The target was a bacterial DUF1257 domain-containing protein.

Target sequence: MSHFTSIKTQIVEKEYLKQALTHLGYSYQEGNVQIRGYAGNRTSVEIKVVTNNPSYDIGFYKVGNAYEIVADWWGIDDIQQEQFLQQLNQRYAYNAARAKLEAQGFSLVSEEVQEGERIHLVLRRIV

Starting minibinder sequence: MKKIGKVSMRRAKDGSLEVILRTNPNKYSPKEILEGLEEVFEEAEKLYKKKGIKEIKLTAIFDIKSLEVIAKVR

Here is the predicted structure of the unmutated complex.
């Protein structure tokens, strides 16, 4: 029996997902790649994130219009599932919001990553 | 648009008007968050047109427990 579980998300845009992973400091592989789990089990995903456990990975796989997070969380102790999802959702929303505002004519004035994974973003539009 | 948080206004020391949205982003989808940000922008535009202000500054703070967006209008 596979120990891989799948968590639904509302993440749609791959580019904002990849930006979020980079902002959170994760290395990832993109393509048709395999993630690893319990007892050497493997499953295919679109994005693979390595963990501190070399035998266990986190993956993202699109189901319909949105990504699901696939992992065997039993072997992953450096990344907490709930915190990972919270951080990912926040960074994704930031990336999508920035892109939307820039499309509406705002210009970036400053972007400062602050302690506690806070982003202080200042945008300006002259009318 | 779903209401995702409290929208408030304040006058900054430099005389500008700031339109602020505060929310817990983990309670809402990314789409709902984006719609809330658009509301803050629209409210700032209303103040801008009504007062003849020439510049809108938007300050956004994103962290893991809260979202604060400040649209500064002067």
């Amino acid at each position: 029996m596979s120990h891989f579980t799948s968590i639904k998300t509302q993440i749609v845009e791959k580019e904002y997902l990849k930006q979020a992973l980079t902002h959170l400091g994760y290395s990832y592989q993109e393509g048709n790649v395999q993630i690893r789990g319990y007892a050497g089990n493997r499953t295919s995903v679109e994005i693979k994130v390595v963990t501190n456990n070399p035998s266990y990975d986190i993956g993202f796989y699109k189901v319909g219009n949105a990504y699901e997070i696939v992992a065997d969380w039993w072997g992953i102790d450096d990344i907490q599932q709930e915190q990972f999802l919270q951080q990912l959702n926040q960074r994704y929303a930031y990336n999508a919001a920035r892109a939307k505002l820039e499309a509406q004519g705002f210009s970036l004035v400053s972007e400062e990553v602050q302690e506690g994974e806070r982003i202080h973003l200042v945008l300006r539009r002259i009318v | 648009m779903k209401k995702i948080g409290k929208v408030s206004m304040r006058r900054a020391k430099d005389g500008s008007l700031e339109v602020i949205l505060r929310t817990n982003p983990n309670k809402y989808s990314p789409k709902e968050i984006l719609e809330g940000l658009e509301e803050v922008f629209e409210e700032a535009e209303k103040l801008y047109k009504k007062k003849g202000i020439k510049e809108i500054k938007l300050t956004a703070i994103f962290d893991i427990k809260s979202l604060e967006v400040i649209a500064k209008v002067r």

The structures and binding effects described here, however believable, were computed rather than measured.

The first design carried I33L/L58R, and the predicted effect was negative. Neither it nor the starting binder could be placed reliably on the target, so contacts could not explain the cost of altering helix position 33 and adding a charge to the third strand.

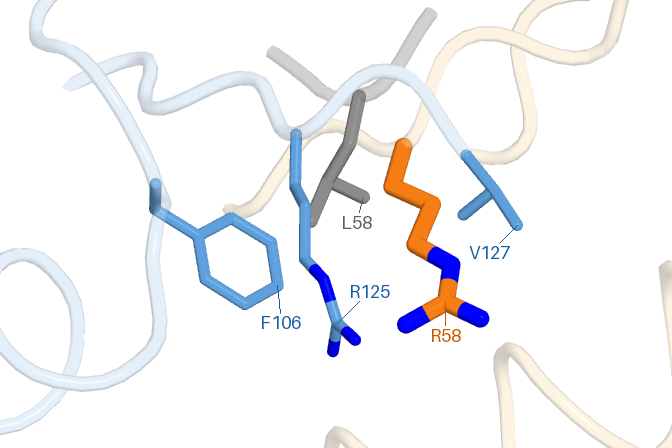
L58R near target Phe106, Arg125 and Val127, with the old binder laid onto the new pose, the old side chain gray, the new one orange and target residues blue. Dashes in these pictures mark polar contacts in a single prediction; the description keeps to bonds found in a majority of the models.

F62Y/D63H, in the binder's third strand, was expected to leave affinity about the same. Adding a hydroxyl and removing a negative charge left the binding mode uncertain.

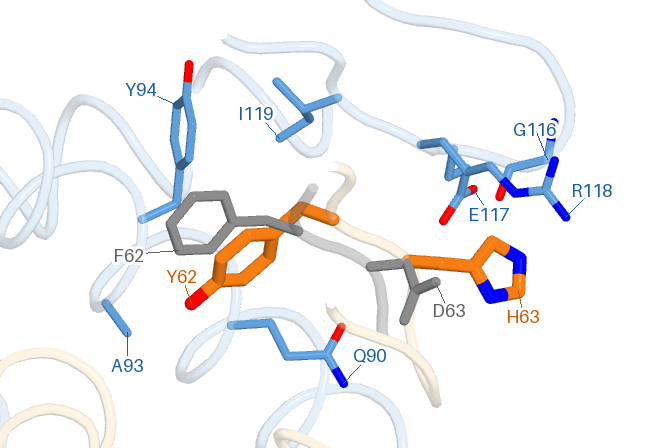
F62Y/D63H near target Gln90, Tyr94, Arg118 and Ile119.

For E45I/I64V, the predicted effect was neutral. In this design, the binder's helical Ile45 made no lasting contact, and its loop residue Val64 only grazed target Gln86, Gln90 and Glu117.

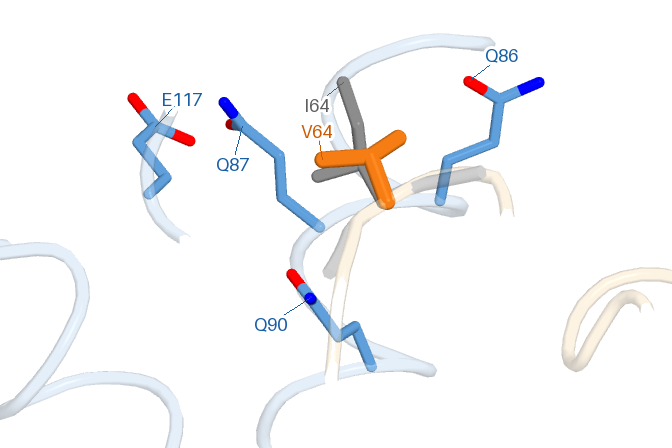
I64V beside target Gln86, Gln90 and Glu117.

S29Q/L37H was expected to make little difference to affinity. Gln29, in a binder loop, rested against target Gln10, while His37 in the binder's helix scarcely reached target Ala97.

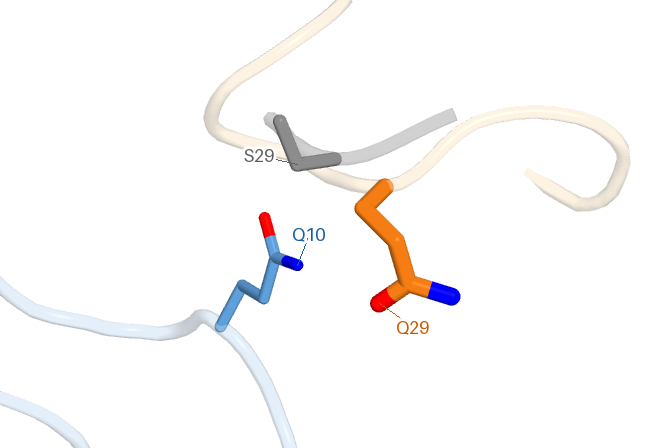
S29Q beside target Gln10.

Pairing a loop change with a third-strand change, S29T/I61R had a neutral predicted effect. No dependable placement emerged, and the starting binder remained the running best.

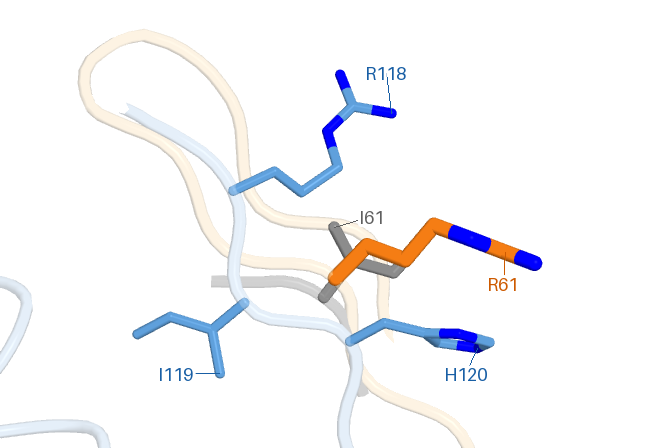
I61R near target Arg118, Ile119 and His120.

R22W/F62L was expected to enhance affinity greatly, and it became the running best. Trp22, in the binder's second strand, lay against target Arg118. Binder Leu62 packed against target Tyr94, while its backbone hydrogen-bonded to target Gln90 and to the backbone of target Ile119. Leucine may fit better than an aromatic ring where the target's helix meets its strand, allowing the backbones to pair, although this design alone could not separate the two changes.

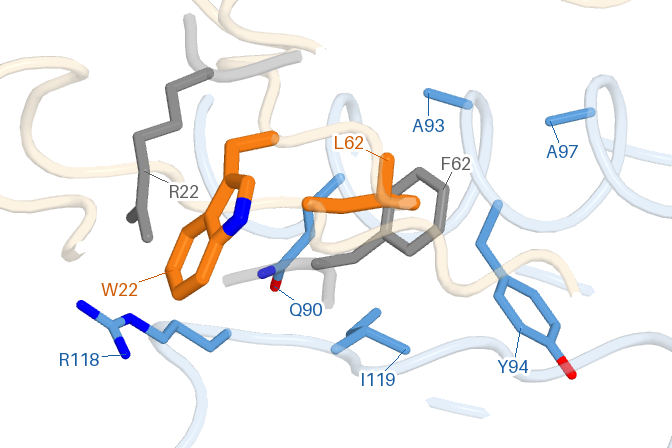
R22W/F62L with target Gln90, Tyr94, Arg118 and Ile119.

On that background, the predicted effect of W22R/E38D/A60M was neutral. Binder Met60 kept alanine's backbone bond to target Leu121 and added packing against that residue and target Tyr94. Shortening binder Glu38 to aspartate preserved a salt bridge to target Lys100 but lost a hydrogen bond to target Gln104, and binder Arg22 made no persistent contact. Gains and losses may have cancelled, and the changes were not kept.

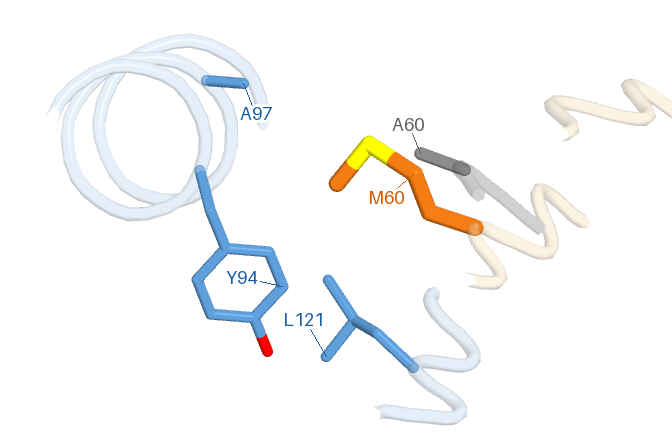
A60M among target Tyr94, Ala97 and Leu121.

W22R/E38D/F41V had a positive predicted effect and became the running best. In the binder's helix, Val41 touched target Phe106 as phenylalanine had, and binder Leu58 now reached that ring too, suggesting that the smaller side chain made room. Binder Asp38 lay against target Lys100, retaining both the salt bridge and the bond to target Gln104. Binder Arg22 sat near the like charge of target Arg118, yet tryptophan again appeared dispensable, pointing to F62L as the likelier source of the earlier gain.

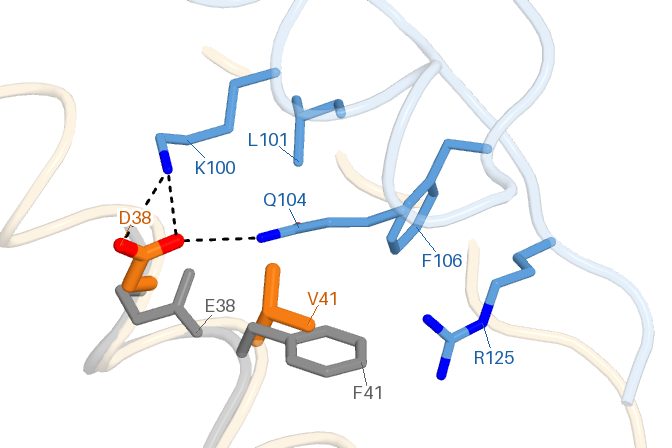
E38D/F41V with target Lys100, Gln104 and Phe106.

With S29L/V41H/I64T, the predicted effect was strongly negative. Binder His41 gave up valine's contact with target Phe106 for target Gln104 and Arg125, and the salt bridge from binder Glu45 to that arginine disappeared. Binder Thr64 traded some of isoleucine's packing for hydrogen bonds to the target backbone at Gly116 and Glu117, while binder Leu29 still met target Gln10. The new polar bonds apparently could not repay what was lost.

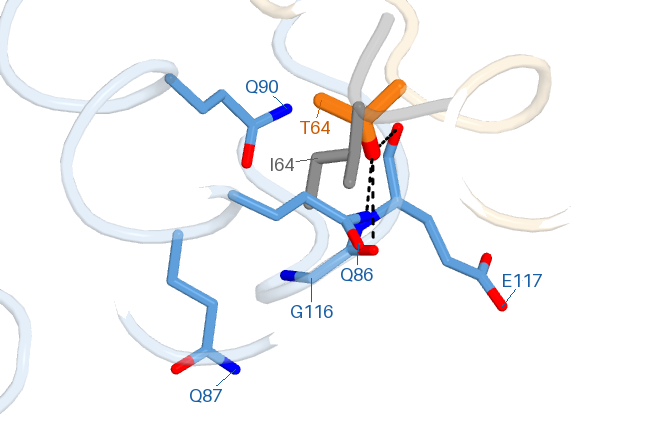
I64T beside target Gln86, Gln90, Gly116 and Glu117.

E55D/K57E, in the third strand, was expected to reduce affinity sharply. Binder Glu55 had formed a salt bridge with target Arg124, whereas Asp55 leaned on target Ile126. Farther away, binder Asn26 lost its hydrogen bonds to target Gln86 and Asn89. Binder position 57 only brushed the target with either charge, so its contacts explained little.

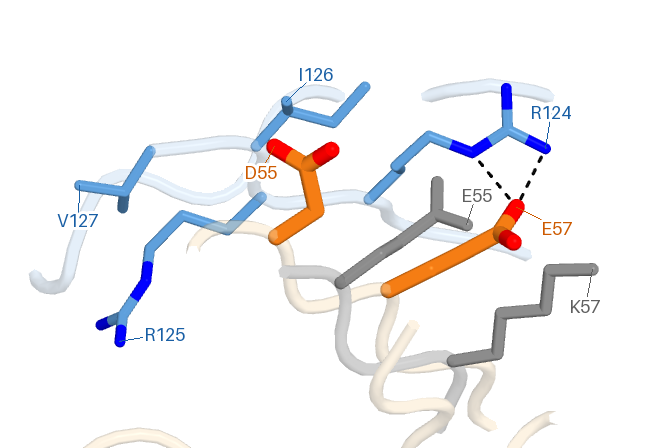
E55D/K57E near target Arg124 and Ile126, with the old binder laid onto the new pose.

The design L37V/L58Y had a strongly negative predicted effect. Binder Leu58 had nestled against target Leu101 and Phe106 and paired its backbone with target Leu123; tyrosine kept only the Phe106 contact. In the binder's helix, Val37 still met target Leu101 but exchanged target Ala97 for Lys100. The bulky tyrosine may have disturbed strand pairing, while valine may have filled the hydrophobic patch less well.

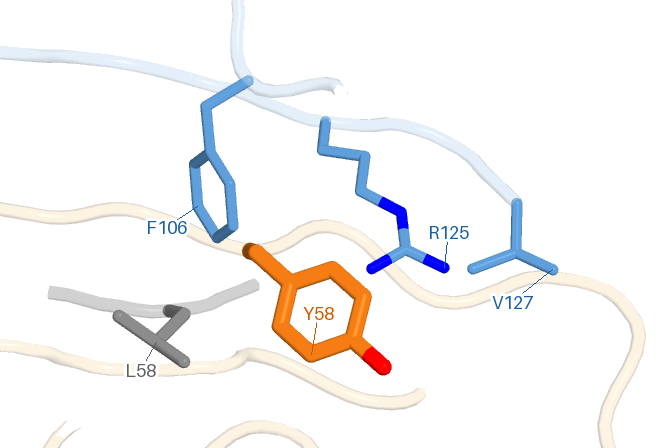
L58Y near target Phe106, Arg125 and Val127, with the old binder laid onto the new pose.

R22V/I33N/L37F was expected to reduce affinity greatly. Binder Val22 removed the like charge near target Arg118, Asn33 lost isoleucine's faint contact with target Ala93, and Phe37 met target Ala97 and Leu101 just as leucine had. These small differences did not explain the result. Crowding by the ring or destabilization of the binder's helix by asparagine were both possible.

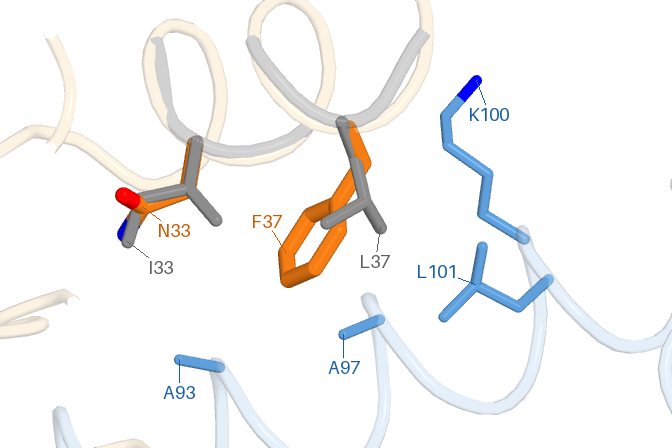
I33N/L37F with target Ala93, Ala97 and Leu101.

For K6D/A60M, the predicted effect was positive, making this design the running best. Binder Met60 held the backbone bond to target Leu121 and reached Ala97 in the target's helix, a nonpolar surface suited to its flexible side chain. Binder Ile56 and Lys65 gained contacts with target Val127 and Gly116, respectively. Asp6, in the binder's first strand, had no stable target contact, like the lysine before it. Methionine offered the more visible explanation, but it had also appeared in a neutral design, so an indirect contribution from K6D remained possible.

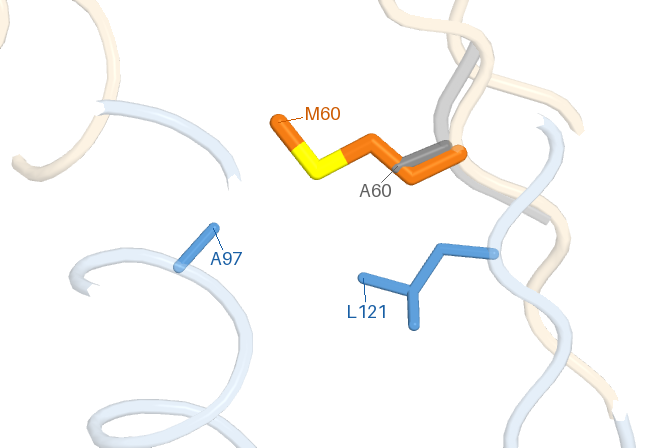
A60M with target Ala97 and Leu121.

The loop changes I64S/K65E were expected to reduce affinity substantially. Binder Ile64 had packed against target Gln86, Gln90 and Glu117, whereas serine offered only a backbone hydrogen bond to Gln90. Binder Glu65 lost lysine's contacts with target Gly116 and Glu117. Lost bulk and repulsion between the glutamates could each have loosened this end of the interface.

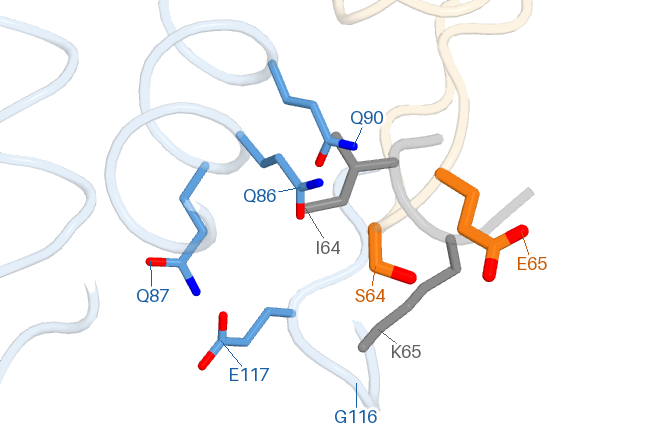
I64S/K65E beside target Gln86, Gln90, Gly116 and Glu117.

V41T/Y48L, in the helix, had a neutral predicted effect and was not carried forward. Binder Thr41 exchanged packing against target Phe106 for a hydrogen bond to target Gln104, and binder Leu48 took over tyrosine's contact with target Val127. Threonine resembles valine in shape, so compactness at position 41 may matter more than strict hydrophobicity.

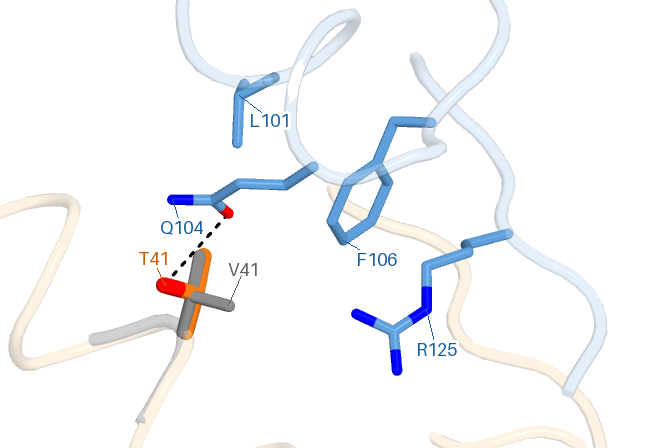
V41T among target Leu101, Gln104 and Phe106.

Y48A/E55D was expected to leave affinity essentially unchanged, and the running best stood. Binder Ala48 no longer reached target Val127. Binder Asp55 preserved the salt bridge to target Arg124, and binder Asp14 added another, perhaps compensating. Tolerance of aspartate here suggested that K57E was the more damaging half of E55D/K57E, although the backgrounds differed.

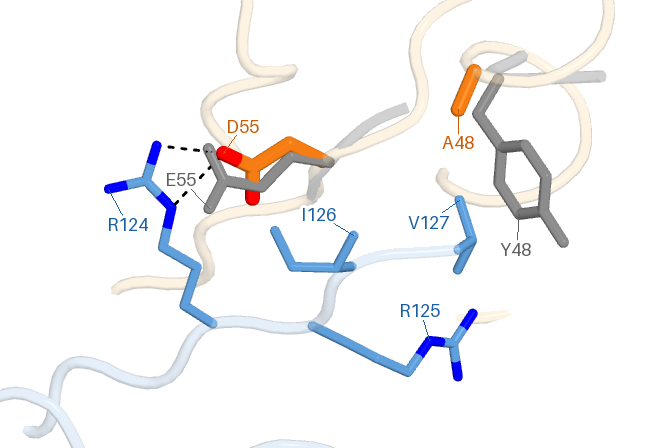
Y48A/E55D with target Arg124, Ile126 and Val127.

The best design overall carried K6D/E38D/F41V/A60M/F62L, which together were expected to enhance affinity greatly over the start.

Its sequence: MKKIGDVSMRRAKDGSLEVILRTNPNKYSPKEILEGLDEVVEEAEKLYKKKGIKEIKLTMILDIKSLEVIAKVR

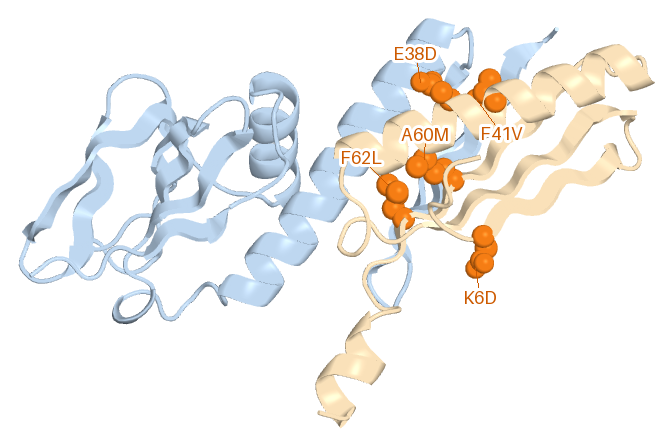
The whole final complex, with the target pale blue, the binder pale orange and side chains that differ from the start as orange spheres.

The predictions favored a binder whose residues 54, 56, 58, 60 and 62 paired backbones with the target segment from Val127 back to Ile119. Nonpolar, nonaromatic side chains suited this strand: Leu58 against target Leu101 and Phe106, Met60 against target Ala97, and Leu62 against target Ala93 and Tyr94. The binder's helix completed the packing with Leu34, Leu37 and a compact residue at 41, and its loop residues Ile64 and Lys65 covered the area around target Glu117. Acidic binder residues at 38, 45, 55 and 63 matched target Lys100, Arg125, Arg124 and Arg118, respectively, while binder positions 22 and 48 seemed permissive.

The predictions disfavored designs with arginine or tyrosine at binder position 58, histidine at 41, valine or phenylalanine at 37, replacements for Ile33, small polar residues at 64, or glutamate at 57 or 65. Each came with other changes, so its individual cost remained an inference.